# An antibody interface on a CENP-V/GFA domain

The target is a CENP-V/GFA domain-containing protein from Gammaproteobacteria, and the sequence shown may be just one domain of it. The site spans several strands, nearby loops and helical segments, mixing hydrophobic side chains with charged and polar ones.

Target sequence: MIKMDFFTGSCLCGNVSITINGPIEHVIHCHCRMCQKSHGSSYASFGLVRKENITIRANDSISSYRSSISVTRSFCRKCGSNIEWNDNSNYNSKYRSFSLGLLDSEFSPSSEEHIFMTEHPLWDKSSD

The binder is an antibody Fv with a heavy chain (HC) and a light chain (LC).

Starting sequences: VH: QITLKESGPTLVKPTQTLTLTCTVSGFSLTKYAVHWIRQPPGKALEWLGVIFKLGYAEYNAAFMSRLTITKDNSKNQVVLTMNNMDPVDTATYYCARLNDKLSAFDYWGQGTLVTVSS VL: DIQMTQSPSSLSASVGDRVTITCKASQDIYIRLAWYQQKPGKAPKLLIYDASNRYTGVPDRFSGSGYGTDFTFTISSLQPEDIATYFCQQSIESPYTFGQGTKLEIK

Folding the sequences together gives this model.
């Protein structure tokens, strides 16, 4: 049996699109202060896919911000949607991390983790 | 009984690579992140980095060019590798578990002193 | 990085004395401040989390308070077994940072 996971996504204005031919193997919810600032939220959610399985189109609409020595965050320069998080020093370099909110396809994660939970902001007091 | 224990060499020469192993018991590495923290003699503790439940690691920017943290869940082991050691890296090295509900490190290893000298 | 300035660096007091240690953060950390005790050759032990909550099994004589940038740790009546070094630590923002510690001795 050949089962092909297939997902599509887009930024708010539609100028950036993603196509995923394969599983979204992990979901990471990052509560760190940089993710709070970059996403305007209490945390940012990323889908991890193998590098060969994701294609991002409309690169002329993508801008990047180097938020640390090793981390670059990309976004649509027309609408502001966050696209990717890239860590050049990540020893587990087989994955790309895309903003999970870009998905237009239905998706239910089988593997997920919340990281830097101690940094979760006070103003988001209830997650239950 | 929750324990963490650091093991590895206590003496390293400058430019050599340090490898330390943290062996955990009483909890699963699939359920808790483990952090590395060091203390140079007479100085404050310094946070080095963390390895999360799914194997993703993050590092203090001050050390990230020289650090790698990995783990083997089945062996209950977390491994710190630090390249290009220098005498200023002489410190007691700890592994510790962070409890998200407490926003604090609730269990620490005893620490191992690593001396870097010729 | 958030700097944690702890004072005093060392302290001598008599059994029964009230002991106060302070910790100041270089920026607002809300209540994300923990206090640890470490005896020579032993693992650090968590005493206080989120500025003011005693960890399980910690005696009533240990307390903490503070919000924002200024935090206080108090031992209300010093006991002989309290000889140790005490550290504060912020957990609001990585890299997590520690005070340099206060070495407490009994006269």
């Amino acid at each position: 049996m050949i089962k092909m996971d297939f997902f599509t996504g887009s930024c708010l204005c539609g100028n950036v699109s993603i196509t995923i031919n394969g599983p979204i193997e992990h979901v990471i919810h990052c509560h760190c202060r940089m993710c709070q600032k970059s996403h305007g939220s209490s945390y940012a959610s990323f889908g991890l896919v193998r590098k060969e399985n994701i294609t991002i189109r409309a690169n002329d609409s993508i801008s990047s911000y180097r938020s640390s020595i090793s981390v670059t965050r990309s976004f649509c320069r027309k609408c502001g949607s966050n696209i990717e998080w890239n860590d050049n020093s990540n020893y587990n370099s087989k994955y790309r991390s895309f903003s999970l909110g870009l998905l237009d396809s239905e998706f239910s994660p089988s593997s997920e983790e919340h990281i830097f939970m101690t940094e979760h902001p006070l103003w988001d007091k209830s997650s239950d | 009984q929750i324990t963490l224990k650091e093991s590895g060499p206590t003496l390293v020469k400058p430019t050599q690579t340090l490898t330390l192993t943290c062996t955990v018991s009483g909890f699963s590495l699939t359920k808790y992140a483990v952090h590395w923290i060091r203390q140079p003699p007479g100085k404050a503790l310094e946070w080095l980095g963390v390895i999360f439940k799914l194997g993703y690691a993050e590092y203090n920017a001050a050390f990230m060019s020289r650090l790698t943290i990995t783990k083997d869940n089945s062996k209950n082991q977390v491994v710190l590798t630090m390249n290009n050691m220098d005498p200023v890296d002489t410190a007691t090295y700890y592994c510790a578990r962070l409890n998200d509900k407490l926003s604090a490190f609730d269990y620490w290893g005893q620490g191992t002193l690593v001396t870097v000298s010729s | 990085d958030i700097q944690m300035t702890q004072s005093p660096s060392s302290l001598s007091a008599s059994v029964g004395d009230r002991v106060t240690i302070t910790c100041k953060a270089s920026q607002d950390i809300y209540i994300r401040l923990a206090w640890y005790q470490q005896k020579p050759g032993k693992a650090p032990k968590l005493l206080i989390y989120d500025a003011s909550n005693r960890y399980t099994g910690v005696p009533d004589r240990f307390s903490g308070s503070g919000y924002g940038t200024d935090f206080t740790f108090t031992i209300s009546s010093l006991q002989p077994e309290d000889i140790a070094t005490y550290f504060c630590q912020q957990s609001i923002e990585s890299p997590y940072t520690f005070g340099q510690g206060t070495k407490l001795e009994i006269k």

Numbering is sequential along each chain, and binder residues carry an HC or LC label. At the start, CDR-H2 lies against target E113 and a hydrophobic patch of target I28, W85, I115 and F116. CDR-H3 and CDR-L3 gather around target M117, T118 and E119, while CDR-L1 reaches target L122.

All structures and binding effects here are computed predictions, not laboratory measurements. Each candidate is made from, and compared with, the best design so far, called the parent sequence.

## CDR-H2 along the target strand

What happens with HC F to K at position 52, HC K to A at position 53 and LC E to K at position 93? The result is a large predicted loss, and the candidate cannot be placed reliably on the target. In the parent sequence, HC F52 rests against target E113, I115 and F116, the HC K53 backbone hydrogen-bonds to target E113, and LC E93 meets target R33. Removing the ring and putting a positive charge beside an arginine could each contribute.

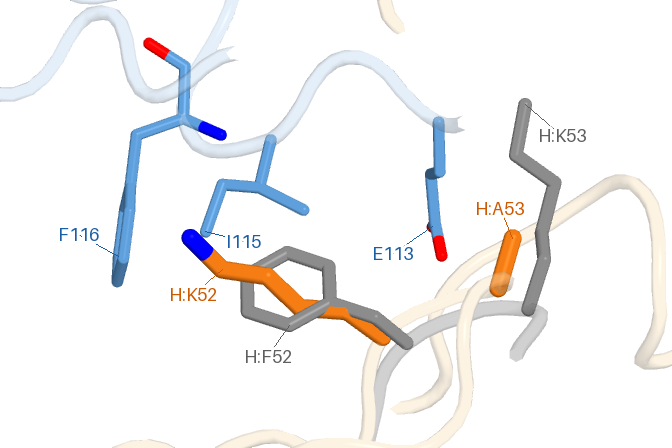
HC F to K at position 52 and K to A at position 53 are overlaid on the parent pose near target E113, I115 and F116, with old side chains gray, new ones orange and target residues blue. Throughout, dashed lines are the polar contacts of just the one model drawn; the discussion ignores those that don't recur across predictions.

How about HC F to W at position 52 with HC G to F at position 55? Predicted binding is essentially unchanged, so the parent sequence stays. HC W52 keeps target I115 and F116 but loses E113, HC F55 finds no steady partner, and LC S94 picks up target F116. There seems to be room for a larger ring at HC 52.

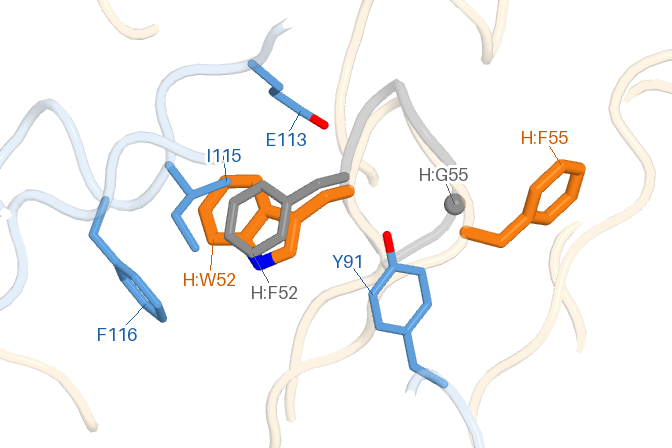
HC F to W at position 52 and G to F at position 55 appear with target Y91, E113, I115 and F116.

What if the HC takes F to L at position 52, Y to F at position 56 and E to I at position 58? Predicted affinity falls sharply. No dependable pose emerges, so the new contacts are unknown. All three original residues touch the hydrophobic patch, and their replacements are all nonpolar, which suggests that hydrophobicity without the matching shape is insufficient.

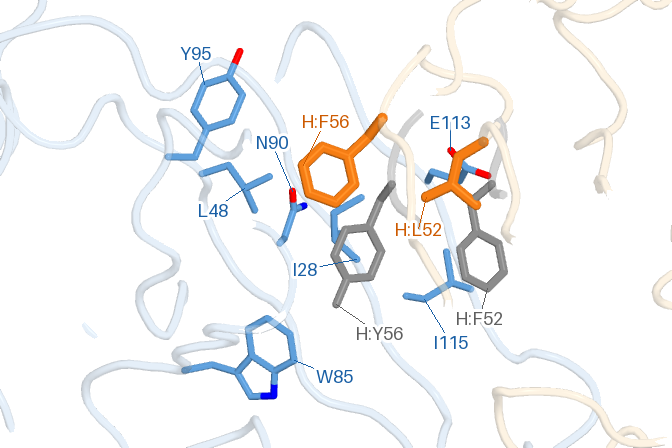
HC Y to F at position 56 and F to L at position 52 are shown with target I28, W85, E113 and I115.

## The CDR3 loops and their neighbors

What follows from HC S to Y at position 103 and LC I to V at position 92? Predicted binding is improved, and this candidate becomes the parent sequence. HC Y103 touches target T118 as the serine did, while LC V92, like the isoleucine, only grazes target R33, T118 and E119. LC R32 even loses its hydrogen bond to the target T118 backbone. These contacts do not explain the gain.

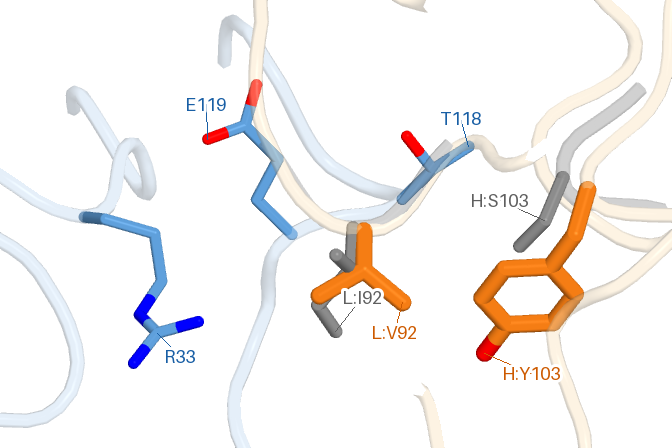
LC I to V at position 92 and HC S to Y at position 103 appear beside target R33, T118 and E119.

Back in CDR-H2, what do HC F to Y at position 52 and HC L to N at position 54 do? They bring a large predicted loss, with no trustworthy placement. HC L54 normally lies against target E112 and E113, with a backbone hydrogen bond to the latter, while HC F52 covers target I115 and F116. Both mutations add polar groups, which may be costly to bury here.

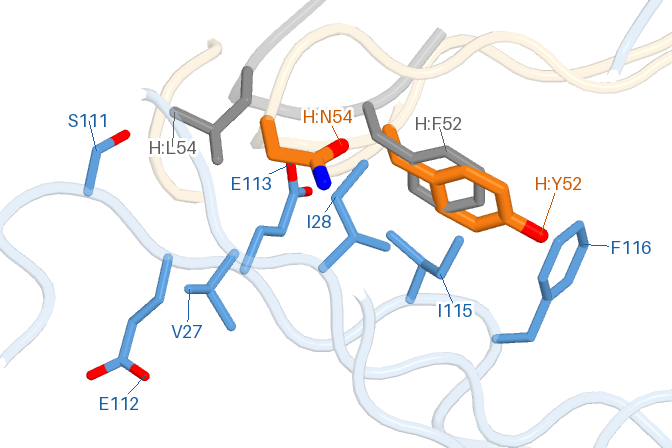
HC L to N at position 54 and F to Y at position 52 are overlaid on the parent pose near target E112, E113, I115 and F116.

How does HC Y to I at position 56 fare alongside LC Y to F at position 30? This candidate is predicted to bind more weakly. HC Y56 reaches target I28, W85, Y91 and I115, whereas isoleucine retains only I28. LC F30 preserves the contact with target L122, so reduced coverage of the hydrophobic patch is the likelier cause.

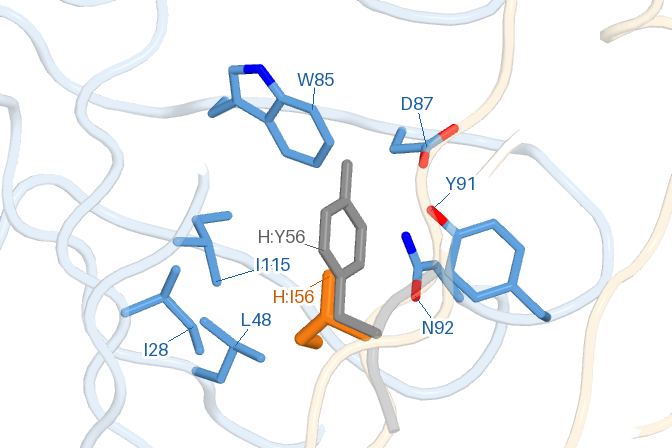
HC Y to I at position 56 is shown among target I28, W85, Y91 and I115.

What about HC E to Q at position 58, LC R to W at position 32 and LC S to L at position 94? Predicted binding is greatly reduced, and the pose is uncertain. Beforehand, HC E58 touches target F116, LC R32 brushes target L122, and the LC S94 backbone hydrogen-bonds to target E119. Bulkier LC side chains might crowd this polar area, though no mutation is tested alone.

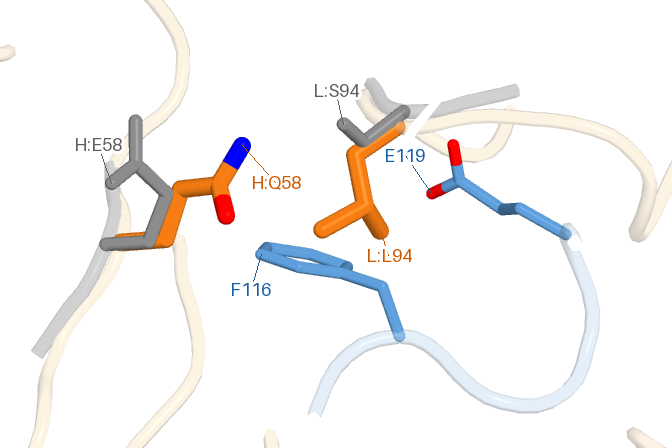
HC E to Q at position 58 and LC S to L at position 94 are laid onto the parent pose beside target F116 and E119.

## Around the target glutamates and L122

What is the effect of HC L to I at position 54 with LC S to E at position 52? Predicted affinity falls steeply, leaving no reliable complex to inspect. LC S52, in CDR-L2, has no lasting target contact, which puts more suspicion on the HC mutation. Isoleucine branches closer to the backbone than leucine and could disturb the hydrogen bond to target E113, although the added LC charge may also matter.

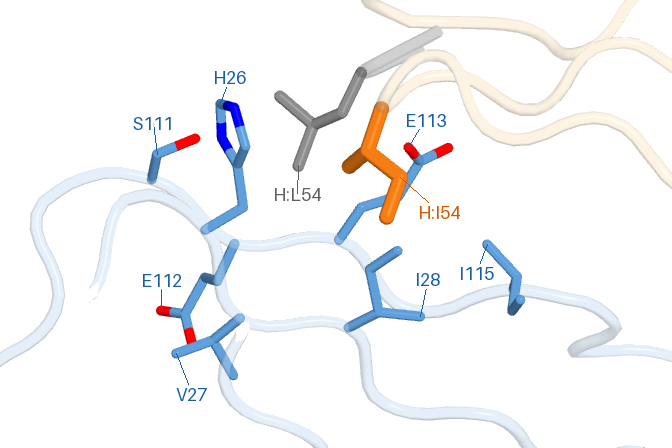
HC L to I at position 54 is overlaid on the parent pose near target H26, E112 and E113.

And HC L to Y at position 54 with LC S to G at position 94? This too is a large predicted loss without a settled pose. Both original residues make backbone hydrogen bonds, to target E113 and E119 respectively. Side chains influence backbone geometry, so a bulky ring or a flexible glycine could unsettle those bonds.

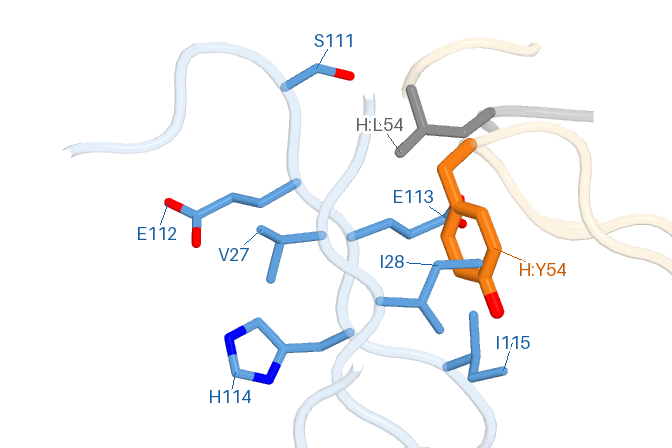
HC L to Y at position 54 is laid onto the parent pose with target I28, E112, E113 and I115.

In CDR-L1, what comes of LC Y to R at position 30 and LC R to M at position 32? The candidate is predicted to bind far more weakly, and its position on the target is unresolved. In the parent sequence, LC Y30 leans on target L122 and LC R32 only skims it. Such modest contacts do not account for so large an effect.

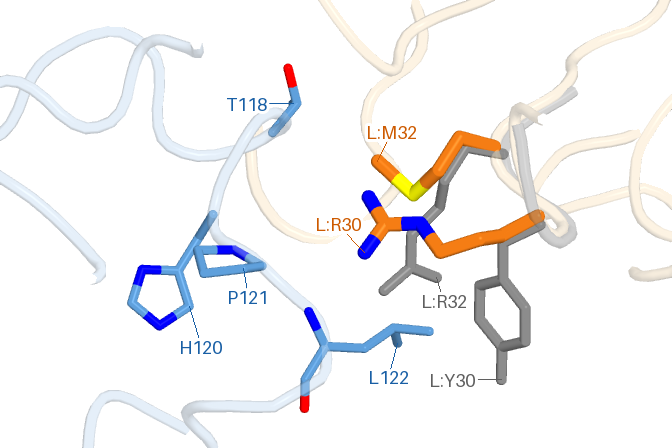
LC Y to R at position 30 and R to M at position 32 are overlaid on the parent pose near target T118, H120 and L122.

What happens when HC F to L at position 52 joins LC E to K at position 93? Predicted binding is strongly reduced, and no credible pose results. Leucine lacks the flat face that HC F52 offers target I115 and F116, and lysine may repel target R33. Both mutations have appeared in earlier large losses, but always in company, so their effects cannot be separated.

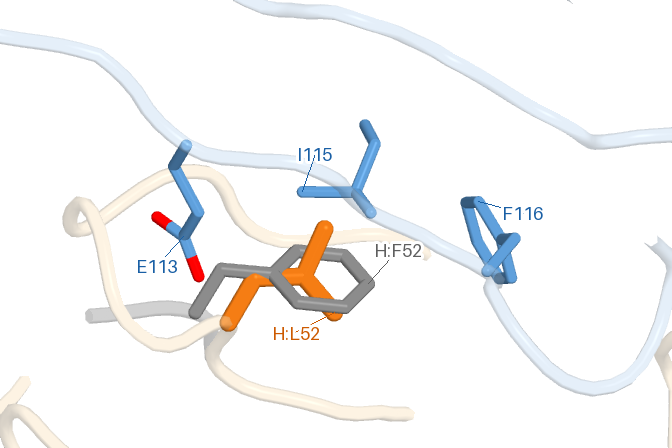
HC F to L at position 52 is superimposed on the parent pose with target E113, I115 and F116.

Where do HC K to H at position 53, HC Y to S at position 103 and LC E to K at position 93 lead? They give a large predicted loss and an uncertain placement. The replaced residues touch target E113, T118 and R33 respectively. Serine is already accommodated at HC 103 in the starting design, so the two charge changes seem likelier causes.

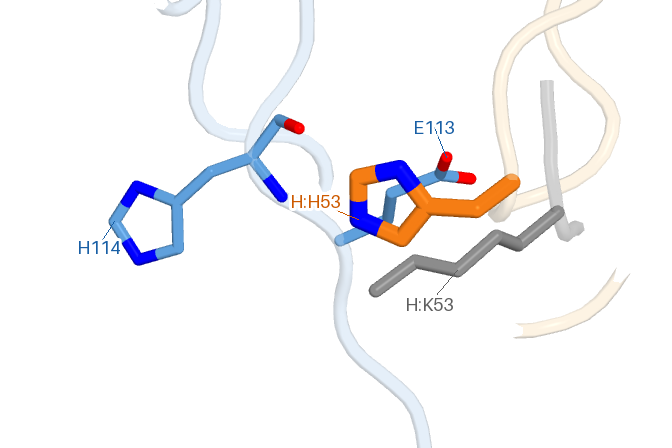
HC K to H at position 53 is overlaid on the parent pose beside target E113 and H114.

What of HC K to Y at position 53 with HC G to E at position 55? Predicted affinity falls a long way, and the new contacts cannot be read with confidence. In the parent sequence, these positions form backbone hydrogen bonds to target E113 and Y91 respectively. Removing a positive charge and adding a negative one may suit the acidic target strand poorly.

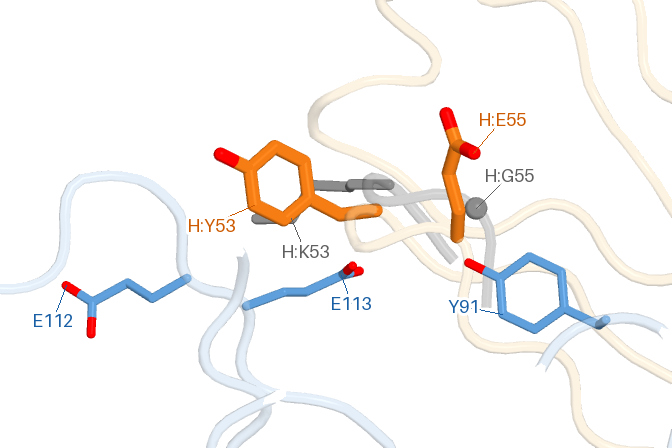
HC K to Y at position 53 and G to E at position 55 are laid onto the parent pose near target Y91, E112 and E113.

## The hydrophobic patch and the adjoining helix

How does a candidate fare with HC E to F at position 58 and LC Y to I at position 30? It shows a predicted gain and becomes the parent sequence. Where the glutamate lay against target F116 alone, HC F58 also reaches W85 and I115. HC Y56 gives up those two target residues and gains L48. LC I30 keeps target L122, now joined by LC I31, and HC Y103 adds target M117. A ring plausibly suits the patch better than a carboxylate, although the LC mutation may share the credit.

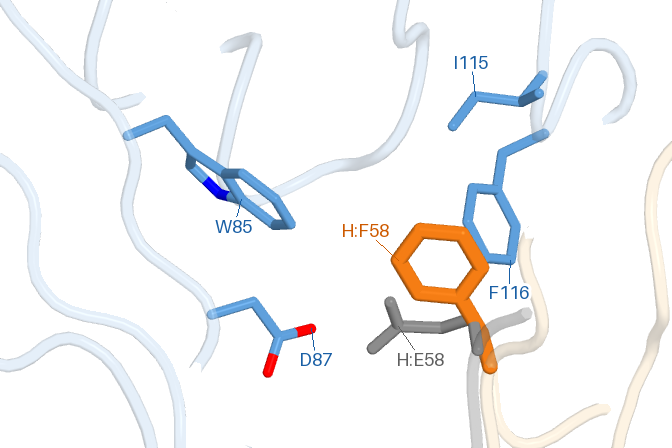
HC E to F at position 58 is shown with target W85, D87, I115 and F116.

What if the HC now takes K to L at position 53, A to T at position 57 and Y to S at position 103? Predicted binding is about unchanged, and the parent sequence is retained. HC L53 keeps the backbone hydrogen bond to target E113, so lysine appears dispensable there. HC T57 just grazes target Y91, and HC S103 keeps target T118 but not M117. Packing of HC F52 against target E113 and LC S91 against target T118 also lapses, without evident net cost.

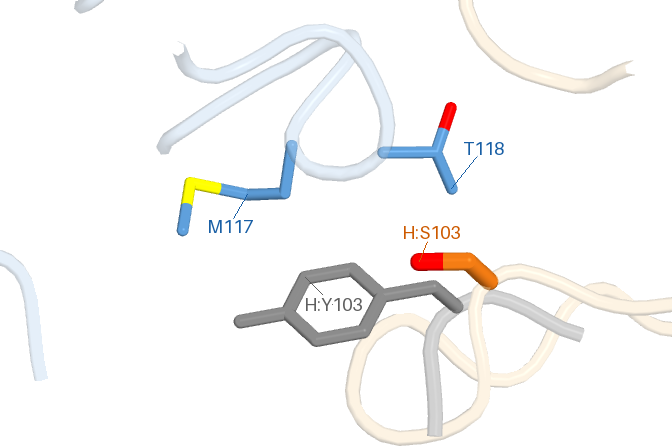
HC Y to S at position 103 appears beside target M117 and T118.

What does HC Y to S at position 103 do in the company of LC I to D at position 30 and LC V to I at position 92? Predicted affinity rises, and all three mutations pass into the parent sequence. HC S103 again touches target T118 without M117, LC D30 still meets target L122, and LC I92 remains a marginal contact. LC S94 gains a further hydrogen bond to target E119, which may help but cannot be traced to one mutation.

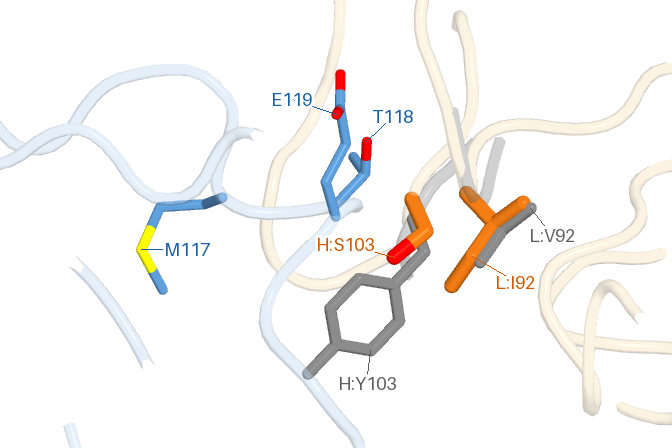
HC Y to S at position 103 and LC V to I at position 92 are shown with target M117, T118 and E119.

What results from HC F to K at position 58 and HC S to T at position 103? Predicted binding is greatly reduced, so the parent sequence stands. HC K58 forms a salt bridge with target D87 and keeps F116, but abandons W85 and I115. HC Y56 returns to those two at the expense of target I28 and L48. HC T103 still touches target T118, while LC S94 loses its extra hydrogen bond. The salt bridge apparently cannot repay these losses.

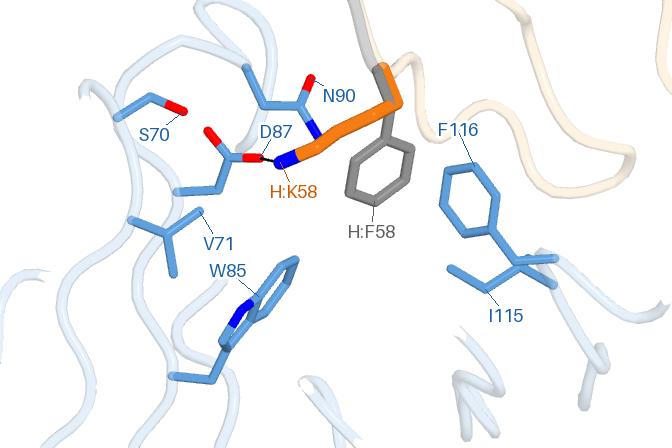
HC F to K at position 58 is shown among target W85, D87, I115 and F116.

## The whole interface

The best design overall is the candidate that introduces LC D30, and it is predicted to bind far more tightly than the start. Because HC 103 and LC 92 have reverted, it differs from the start only by HC E to F at position 58 and LC Y to D at position 30.

Final sequences: VH: QITLKESGPTLVKPTQTLTLTCTVSGFSLTKYAVHWIRQPPGKALEWLGVIFKLGYAFYNAAFMSRLTITKDNSKNQVVLTMNNMDPVDTATYYCARLNDKLSAFDYWGQGTLVTVSS VL: DIQMTQSPSSLSASVGDRVTITCKASQDIDIRLAWYQQKPGKAPKLLIYDASNRYTGVPDRFSGSGYGTDFTFTISSLQPEDIATYFCQQSIESPYTFGQGTKLEIK

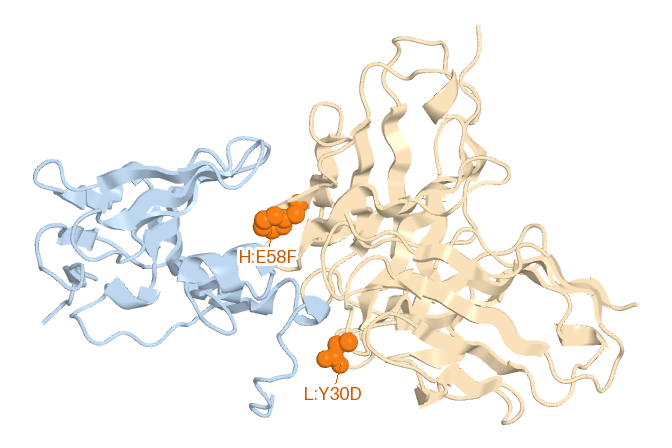
The final complex shows the target in pale blue and the binder in pale orange, with side chains that differ from the start as orange spheres.

The predictions favor broad aromatic coverage of the hydrophobic patch: HC F52 and F58 around target I115 and F116, HC F58 also on target W85, and HC Y56 on target I28 and L48. Tryptophan appears tolerated at HC 52. The backbones of HC 53 and 54 hold target E113, with lysine or leucine acceptable at the first and leucine favored at the second.

At target T118 and E119, the favored design uses hydrogen bonds from LC R32, S91, S94 and Y96, and a small serine suffices at HC 103. It keeps acidic LC E93 beside target R33. LC 30 reaches target L122 with several kinds of side chain, including the final aspartate.

The predictions argue against nonaromatic residues at HC 52 or 56, lysine at HC 58 or LC 93, and replacing HC L54, LC R32 or LC S94. Each warning is an inference, since every candidate carries more than one mutation.